# Shaping a nanobody against a YHS domain-containing protein

The target is a YHS domain-containing protein from Alphaproteobacteria, or possibly one domain of it.

Target sequence: MLNLALVFAVLSGVAMAGDQYVDREGRPVGGYDVVSYHTEEMPLEGLDSITAEYNGATWYFATEANRDLFVASPDVYAPAYDGHCAYALAHDRKVRTDPLAYQVVDGVLYMNFSANIQRSWEEDIPGYTERSEAHWPDHEPEPAARPSRWF

Starting nanobody sequence: EVQLVESGGGLVQPGRSLTLSCAASGFINLFDVLGWYRQAPGKQRELVAAILDESTVYADSVKGRFTISRDNAKNSIYLQMNSLRPEDTALYYCAISRVTDLGGLSEGSFQYWGQGTQVTVSS

The two are predicted to dock like this:
């Protein structure tokens, strides 16, 4: 038990580098069902009654089946980069996202700042992904981007 | 390291139009908030319009008459001012906010400012 307490203290001080991006209401992925991004043409709104805790945030789901899928394998469904803009990370910046500007590529959910930024990112997904993967370790320990009050 | 130069101000009659331009000498980032502010004599500097990507915000007093736009290829910001009124008389400033969290549209949220261009609307 003493060794677990030491591991907990170390993890609290070091391992909790990056924060999950959440909107002004404190919801990851705009309160959409994160599993539904992978399964539907459009993400489904999550319900306040169907939730799970992950990465320091409360996640909302449209169905209990989706919530159970997420709980079983959260890293499979959660967005890349703690829900930050993939295009911006390719440009060495940690930036908030629009929950409707996204694409699932090879099973990974990538999110972007806006529809316009999403279209720019789509012009060279492999190239931008190589760059964002290179930059992410430097940005992961930084606080999450803050949601905008105006845009 | 961005320098901003406004142009296009002048003396015009009420009801006329003007286009203000703002040339940036440095690179404008896609995530920069670009804004126009104005200051009339004896008043505080106030937001006129702001743009981030394709999303825009306008002061109530100019909504429907003024349009902010950007041209990334020319590294420029524009303010189209239609149906000008004497109350629009002010020194107009171009500004850029380069904060990732977009903390607000108050004057203190902007790091780079131009020197201003005078717009005078008079009979």
């Amino acid at each position: 038990m003493l060794n677990l307490a030491l591991v907990f203290a170390v993890l609290s001080g070091v391992a909790m580098a990056g924060d999950q991006y959440v909107d002004r209401e404190g919801r990851p992925v705009g309160g959409y069902d994160v599993v539904s991004y992978h399964t539907e043409e459009m993400p489904l709104e999550g319900l306040d009654s169907i939730t799970a805790e992950y990465n320091g945030a409360t996640w909302y789901f449209a169905t209990e089946a989706n919530r159970d899928l997420f709980v079983a394998s959260p890293d499979v469904y959660a967005p890349a980069y703690d829900g930050h803009c993939a295009y911006a990370l390719a440009h060495d910046r940690k930036v908030r996202t629009d929950p409707l500007a996204y694409q699932v590529v090879d099973g990974v959910l990538y999110m972007n700042f806006s529809a316009n930024i999403q279209r720019s990112w789509e012009e060279d997904i492999p190239g931008y992904t190589e760059r964002s993967e290179a930059h992410w370790p430097d940005h992961e320990p930084e606080p999450a981007a803050r949601p905008s009050r105006w845009f | 390291e961005v320098q901003l130069v406004e142009s296009g101000g002048g003396l015009v009659q009420p009801g006329r139009s003007l286009t203000l331009s703002c040339a940036a000498s440095g690179f404008i980032n896609l995530f920069d908030v670009l804004g126009w502010y104005r200051q009339a004599p004896g008043k505080q500097r106030e937001l006129v319009a702001a743009i981030l990507d394709e999303s825009t915000v306008y002061a109530d007093s100019v909504k429907g008459r003024f349009t902010i736009s950007r041209d990334n290829a020319k590294n420029s910001i524009y303010l189209q001012m239609n149906s000008l009124r004497p109350e629009d008389t002010a020194l107009y400033y171009c500004a850029i906010s380069r904060v990732t969290d977009l903390g607000g549209l108050s004057e203190g949220s902007f790091q780079y400012w131009g020197q201003g261009t005078q717009v005078t609307v008079s009979s």

The target's site spans helices and loops, mixing hydrophobic side chains (Tyr87, Val95, Phe113, Ile117, Trp150, Phe151) with polar ones (His91, Arg93, Arg96, Ser114, Asn116, Arg146). Numbering runs sequentially along each chain, without an antibody scheme.

Every structure and binding outcome here is computed, and none comes from an experiment. Each candidate is built on, and compared with, the best design so far, called the baseline.

## 1. S55K and T100V

If S55K and T100V are the only differences from the starting nanobody, does binding stay the same? No, it is predicted to increase.

In CDR2, Lys55 keeps serine's contact with target Phe151 and adds Phe113. In CDR3, threonine only grazes target Arg93, whereas Val100 rests against target Val95 and forms a backbone hydrogen bond to Arg96. Binder Arg98 and Asp101 gain hydrogen bonds too. Either substitution could be responsible, and both enter the baseline.

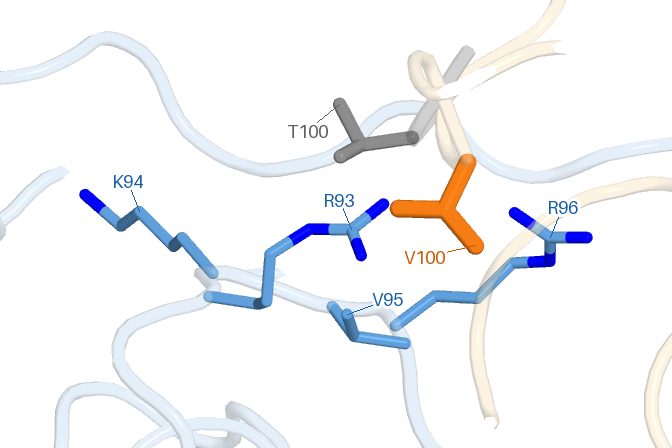
T100V beside target Arg93, Val95 and Arg96, with the old side chain gray, the new one orange and target residues blue. Each close-up shows one of several predicted models, with close polar atoms joined by dashes; a bond that most other predictions lack is treated as absent in the text.

## 2. L52F

Does the L52F candidate show enhanced affinity over the baseline? No, its predicted affinity is diminished.

Both side chains at this CDR2 position meet target Phe113 and Phe151. Elsewhere, hydrogen bonds to target Arg93 and Arg96 disappear while one to Ser148 forms, suggesting that the larger ring shifts the fit. Leucine stays.

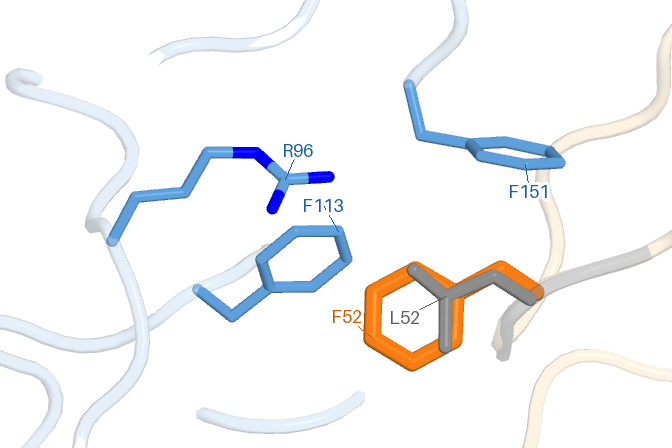
L52F with target Arg96, Phe113 and Phe151.

## 3. D101F

Would you say D101F raises binding? It doesn't; it lowers computed binding.

Asp101 in CDR3 lies against target Ala145 and Arg146, hydrogen bonding to the latter's backbone. Phenylalanine cannot make that side-chain bond and finds no lasting contact, while binder Val100 loses its bond to target Arg96. This spot seems to prefer a polar group, and aspartate remains.

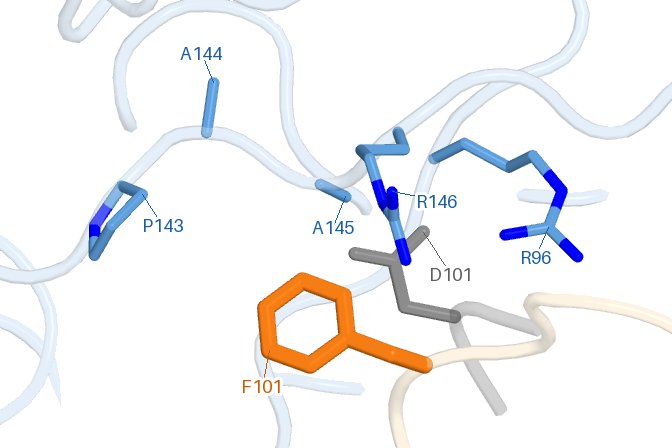
D101F with target Arg96 and the stretch from Pro143 to Arg146.

## 4. V33M and T56Y

Should we expect V33M with T56Y to keep, gain or lose binding? The pair is predicted to lose some.

Val33 in CDR1 sits against target Phe151, which methionine only brushes. Position 56 in CDR2 skims the same ring before and after. Binder Phe31 also loses contact with target Phe113. The longer methionine may fit poorly, though this candidate cannot separate the two substitutions. Neither is kept.

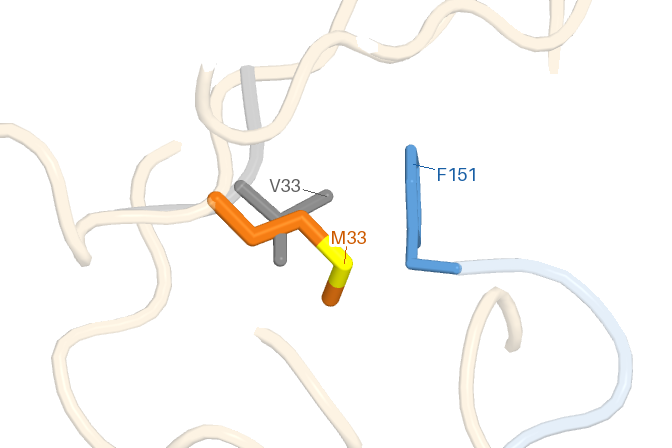
V33M next to target Phe151.

## 5. F31L

Does F31L affect how the nanobody binds? It seems to: predicted binding improves.

Leu31 in CDR1 retains the contacts with target Tyr87, Ala88, Phe113 and Ile117, gives up Val95, and adds a backbone hydrogen bond to Arg93. Binder Asn29 switches from target Arg93 to His91. Although binder Val100 and Asp101 lose hydrogen bonds, the smaller side chain may let CDR1 settle more comfortably. F31L joins the baseline.

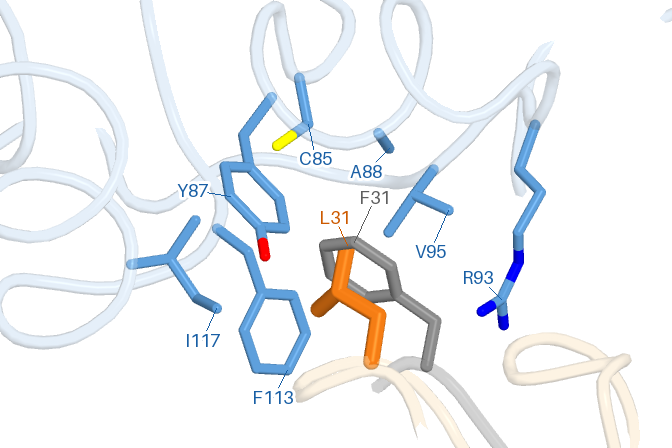
F31L among target Tyr87, Ala88, Arg93, Val95, Phe113 and Ile117.

## 6. V33I

With V33I as the only change, would binding remain the same? Yes, it is predicted to stay about level.

Isoleucine leans on target Phe151 as valine does, so a similar branched shape appears acceptable. Hydrogen bonds to target His91 and Arg93 drop away elsewhere without an evident cost. The baseline keeps valine.

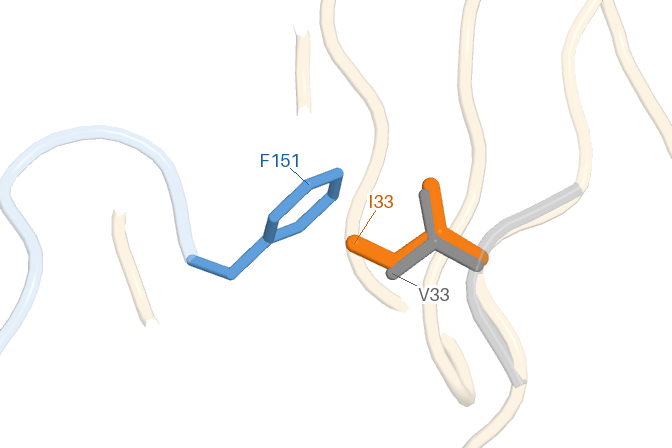
V33I next to target Phe151.

## 7. R98K and Q111D

Do R98K and Q111D together enhance affinity? No, modelled affinity is comparable.

Both lie in CDR3. Position 98 bonds to target Arg93 through its backbone, which lysine does as well, and position 111 has no stable partner on the target in either form. Binder Asn29 loses its bond to target His91. Neither substitution is adopted.

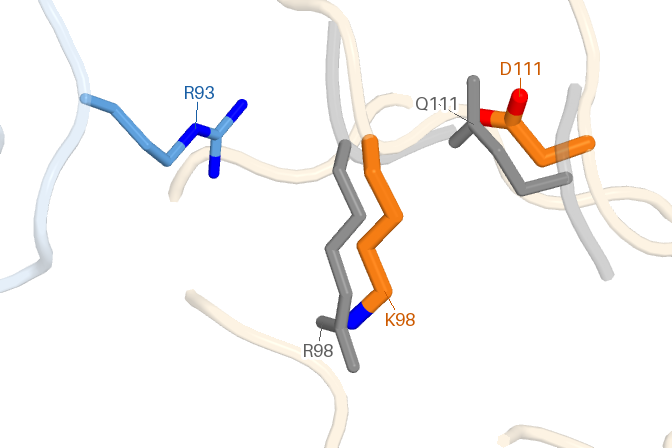
R98K and Q111D, shown with target Arg93.

## 8. R98K

Does R98K alone raise binding? It doesn't; predicted binding is flat.

This time the backbone hydrogen bond to target Arg93 fades to a glancing contact. The unchanged outcome suggests that this bond contributes little, and Arg98 stays in the binder.

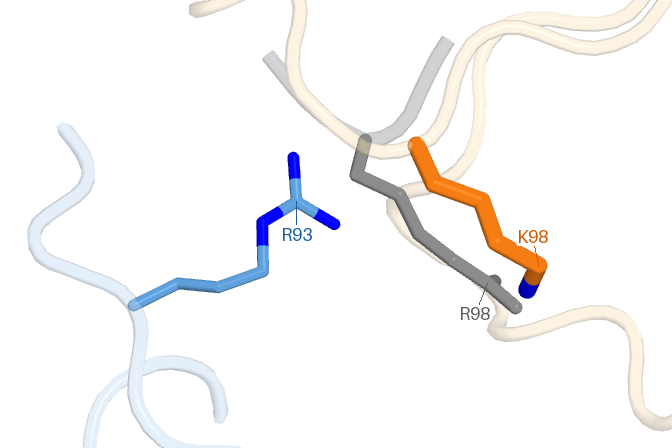
R98K beside target Arg93.

## 9. E54Q

Is E54Q expected to keep, gain or lose binding? It is expected to keep it.

Glutamate and glutamine have similar shapes, and both rest against target Asn116 from CDR2. The negative charge therefore seems dispensable, but removing it brings no advantage, and the baseline stands.

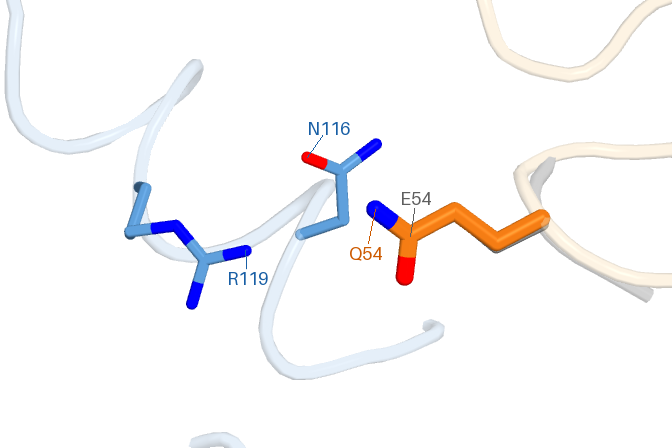
E54Q with target Asn116 and Arg119.

## 10. D101N

Can you tell whether D101N affects binding? In the predictions, it doesn't appear to.

In the current baseline, Asp101 only skirts target Lys94, Arg96, Ala145 and Arg146. Asparagine forms a hydrogen bond to target Arg96, so a small polar residue may serve here with or without a charge. Aspartate is retained.

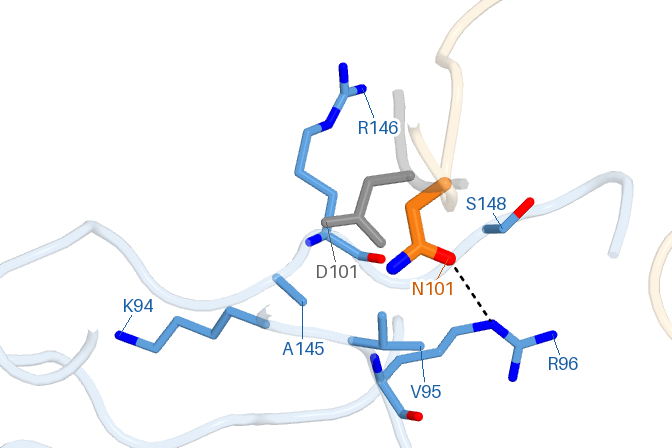
D101N among target Lys94, Arg96, Ala145 and Arg146.

## 11. D53V

If D53V is the sole difference, does binding hold steady? No, it is predicted to decrease.

Asp53 in CDR2 touches target Phe113 and hydrogen bonds to Ser114 and Asn116. Valine lies against target Phe113 and Ile117, but its side chain can form neither bond. Binder Glu54 picks up a bond to target Asn116, while bonds to His91 and Arg93 are lost. Hydrophobic contact apparently cannot replace aspartate's polar pairing, and D53V is dropped.

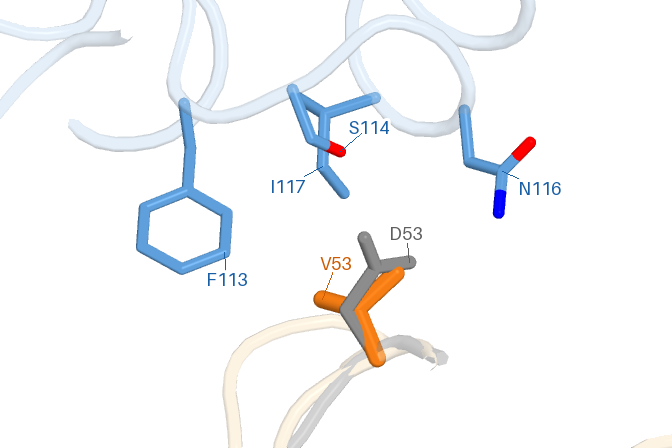
D53V with target Phe113, Ser114, Asn116 and Ile117.

## 12. T56Y

Does T56Y by itself give enhanced affinity? No, computed affinity is comparable.

Tyrosine, like threonine, scarcely reaches target Phe151, and it is not kept. This points to V33M as the likelier cause of the loss in candidate 4, although the baseline has since changed.

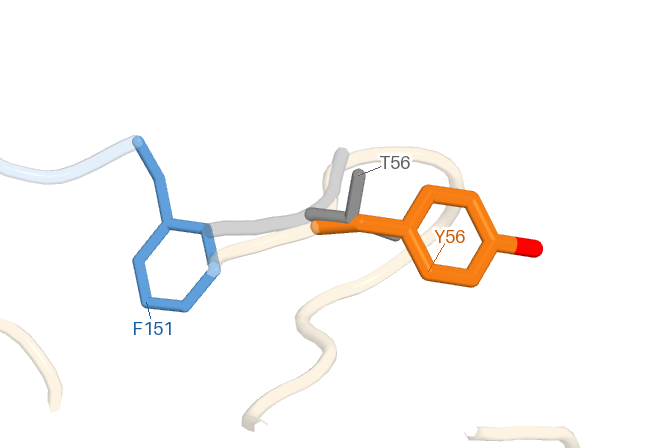
T56Y near target Phe151.

## 13. N29V and L52Y

Do N29V and L52Y raise binding? They don't; they lower predicted binding sharply.

Asn29 in CDR1 touches and hydrogen bonds to target His91, whereas valine holds no stable contact. Tyr52 keeps leucine's contact with target Phe151 but loses Phe113. Binder Leu31 also loses its bond to target Arg93, and binder Val33 parts from target Phe151. A ring at position 52 again accompanies a loss, but either substitution may contribute. Both are discarded.

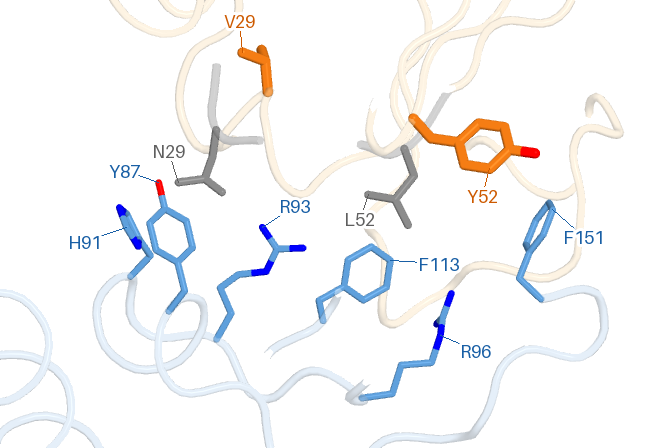
L52Y and N29V with target Tyr87, His91, Arg93, Phe113 and Phe151.

## 14. L30I and D101I

What should we expect of L30I with D101I: binding kept, gained or lost? The prediction is a loss.

Ile30 in CDR1 preserves leucine's contacts with target Tyr87 and Ile117. Ile101 gives up even the light contacts that aspartate makes. The resemblance to D101F casts suspicion on position 101, though L30I is never tested alone. The baseline is unchanged.

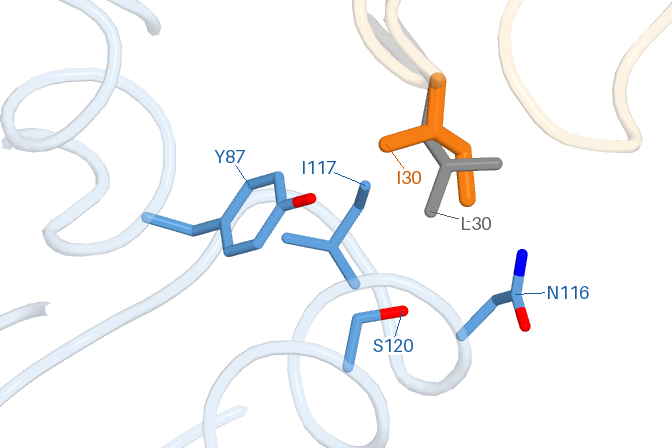
L30I with target Tyr87, Asn116, Ile117 and Ser120.

## 15. L31Y

Does L31Y alter how the nanobody holds its target? It seems to: modelled binding weakens.

Tyrosine gains contact with target Val95 and lies against Arg93, but loses Tyr87 and the backbone bond to Arg93. Binder Asn29 also leaves target His91, although new hydrogen bonds form elsewhere. With both phenylalanine and tyrosine trailing leucine, this hydrophobic patch probably suits a smaller side chain. Leucine stays.

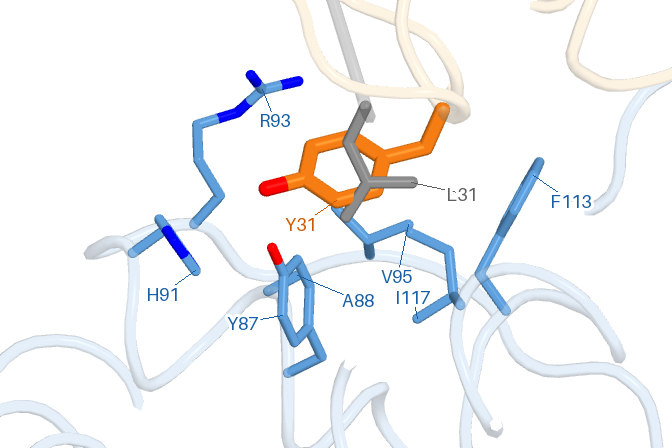
L31Y among target Tyr87, Ala88, His91, Arg93, Val95, Phe113 and Ile117.

## 16. G104S

Would binding remain the same with G104S as the only change? No, it is predicted to rise.

Glycine at this CDR3 position has no lasting contact, and serine only brushes target Trp150. Elsewhere, binder Ala50 meets target Phe151, binder Asp101 regains its bond to the backbone of target Arg146, and binder Asn29 returns from target His91 to Arg93. Serine is less flexible than glycine, so it may act indirectly by steadying the loop. G104S is carried forward.

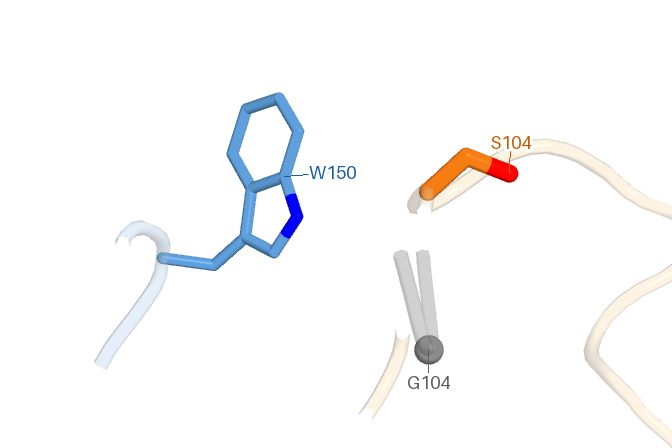
G104S near target Trp150, with the old binder laid onto the new pose.

## 17. E107P

Does the E107P candidate show higher affinity than the baseline? No, its predicted affinity is similar.

Neither glutamate nor proline engages the target from this part of CDR3. Binder Val100 gains contact with target Phe113, while binder Val33 and Ala50 leave target Phe151 and a bond to target Arg93 disappears. These shifts may offset one another. Glutamate remains.

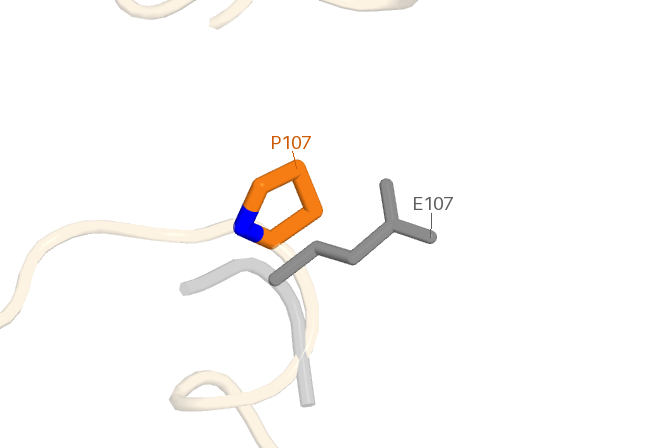
E107P, with no target residue close enough to be drawn.

## 18. R98K and G108S

Would you say R98K with G108S raises binding? It doesn't; computed binding is about unchanged.

Lys98 loses the backbone bond to target Arg93 and puts its positive charge near that arginine, while position 108 in CDR3 stays unengaged. Binder Asn29 and Ala50 lose contacts too, so the contacts do not explain the level outcome. Neither substitution is kept.

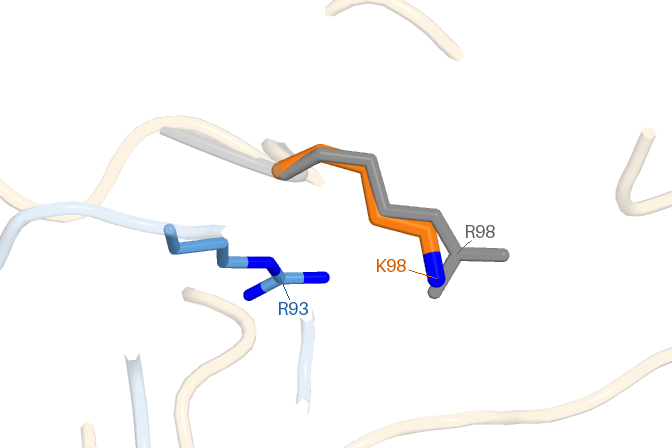
R98K near target Arg93.

## The resulting design

The best design is candidate 16, carrying F31L, S55K, T100V and G104S. It is predicted to bind far better than the starting nanobody, with moderate confidence in the modelled interface.

Final sequence: EVQLVESGGGLVQPGRSLTLSCAASGFINLLDVLGWYRQAPGKQRELVAAILDEKTVYADSVKGRFTISRDNAKNSIYLQMNSLRPEDTALYYCAISRVVDLGSLSEGSFQYWGQGTQVTVSS

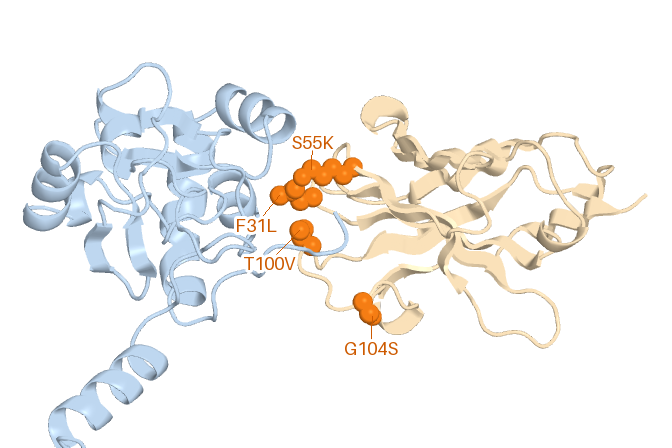
The whole final complex, with the target pale blue, the binder pale orange and side chains that differ from the start as orange spheres.

## What does this target want from a binder?

The predictions favor aliphatic side chains of modest size against the target's hydrophobic surface. Binder Leu30 and Leu31 cover target Tyr87 and Ile117, binder Leu52 spans target Phe113 and Phe151, and valine or isoleucine at binder position 33 meets Phe151. Binder Lys55 and Val100, favored as a pair, rest on target Phe151 and Val95 respectively.

Around this core, they favor polar partners. Binder Asp53 bonds to target Ser114 and Asn116, binder Asn29 and Asp32 engage target Arg93, and position 101 accepts aspartate or asparagine. Serine is preferred to glycine at 104, next to the contact between binder Leu105 and target Trp150.

The substitutions tried at binder positions 54, 56, 98, 107, 108 and 111 offer no predicted gain. The predictions argue against aromatic rings at 31 and 52, hydrophobic replacements at 53 and 101, and, less certainly, methionine at 33.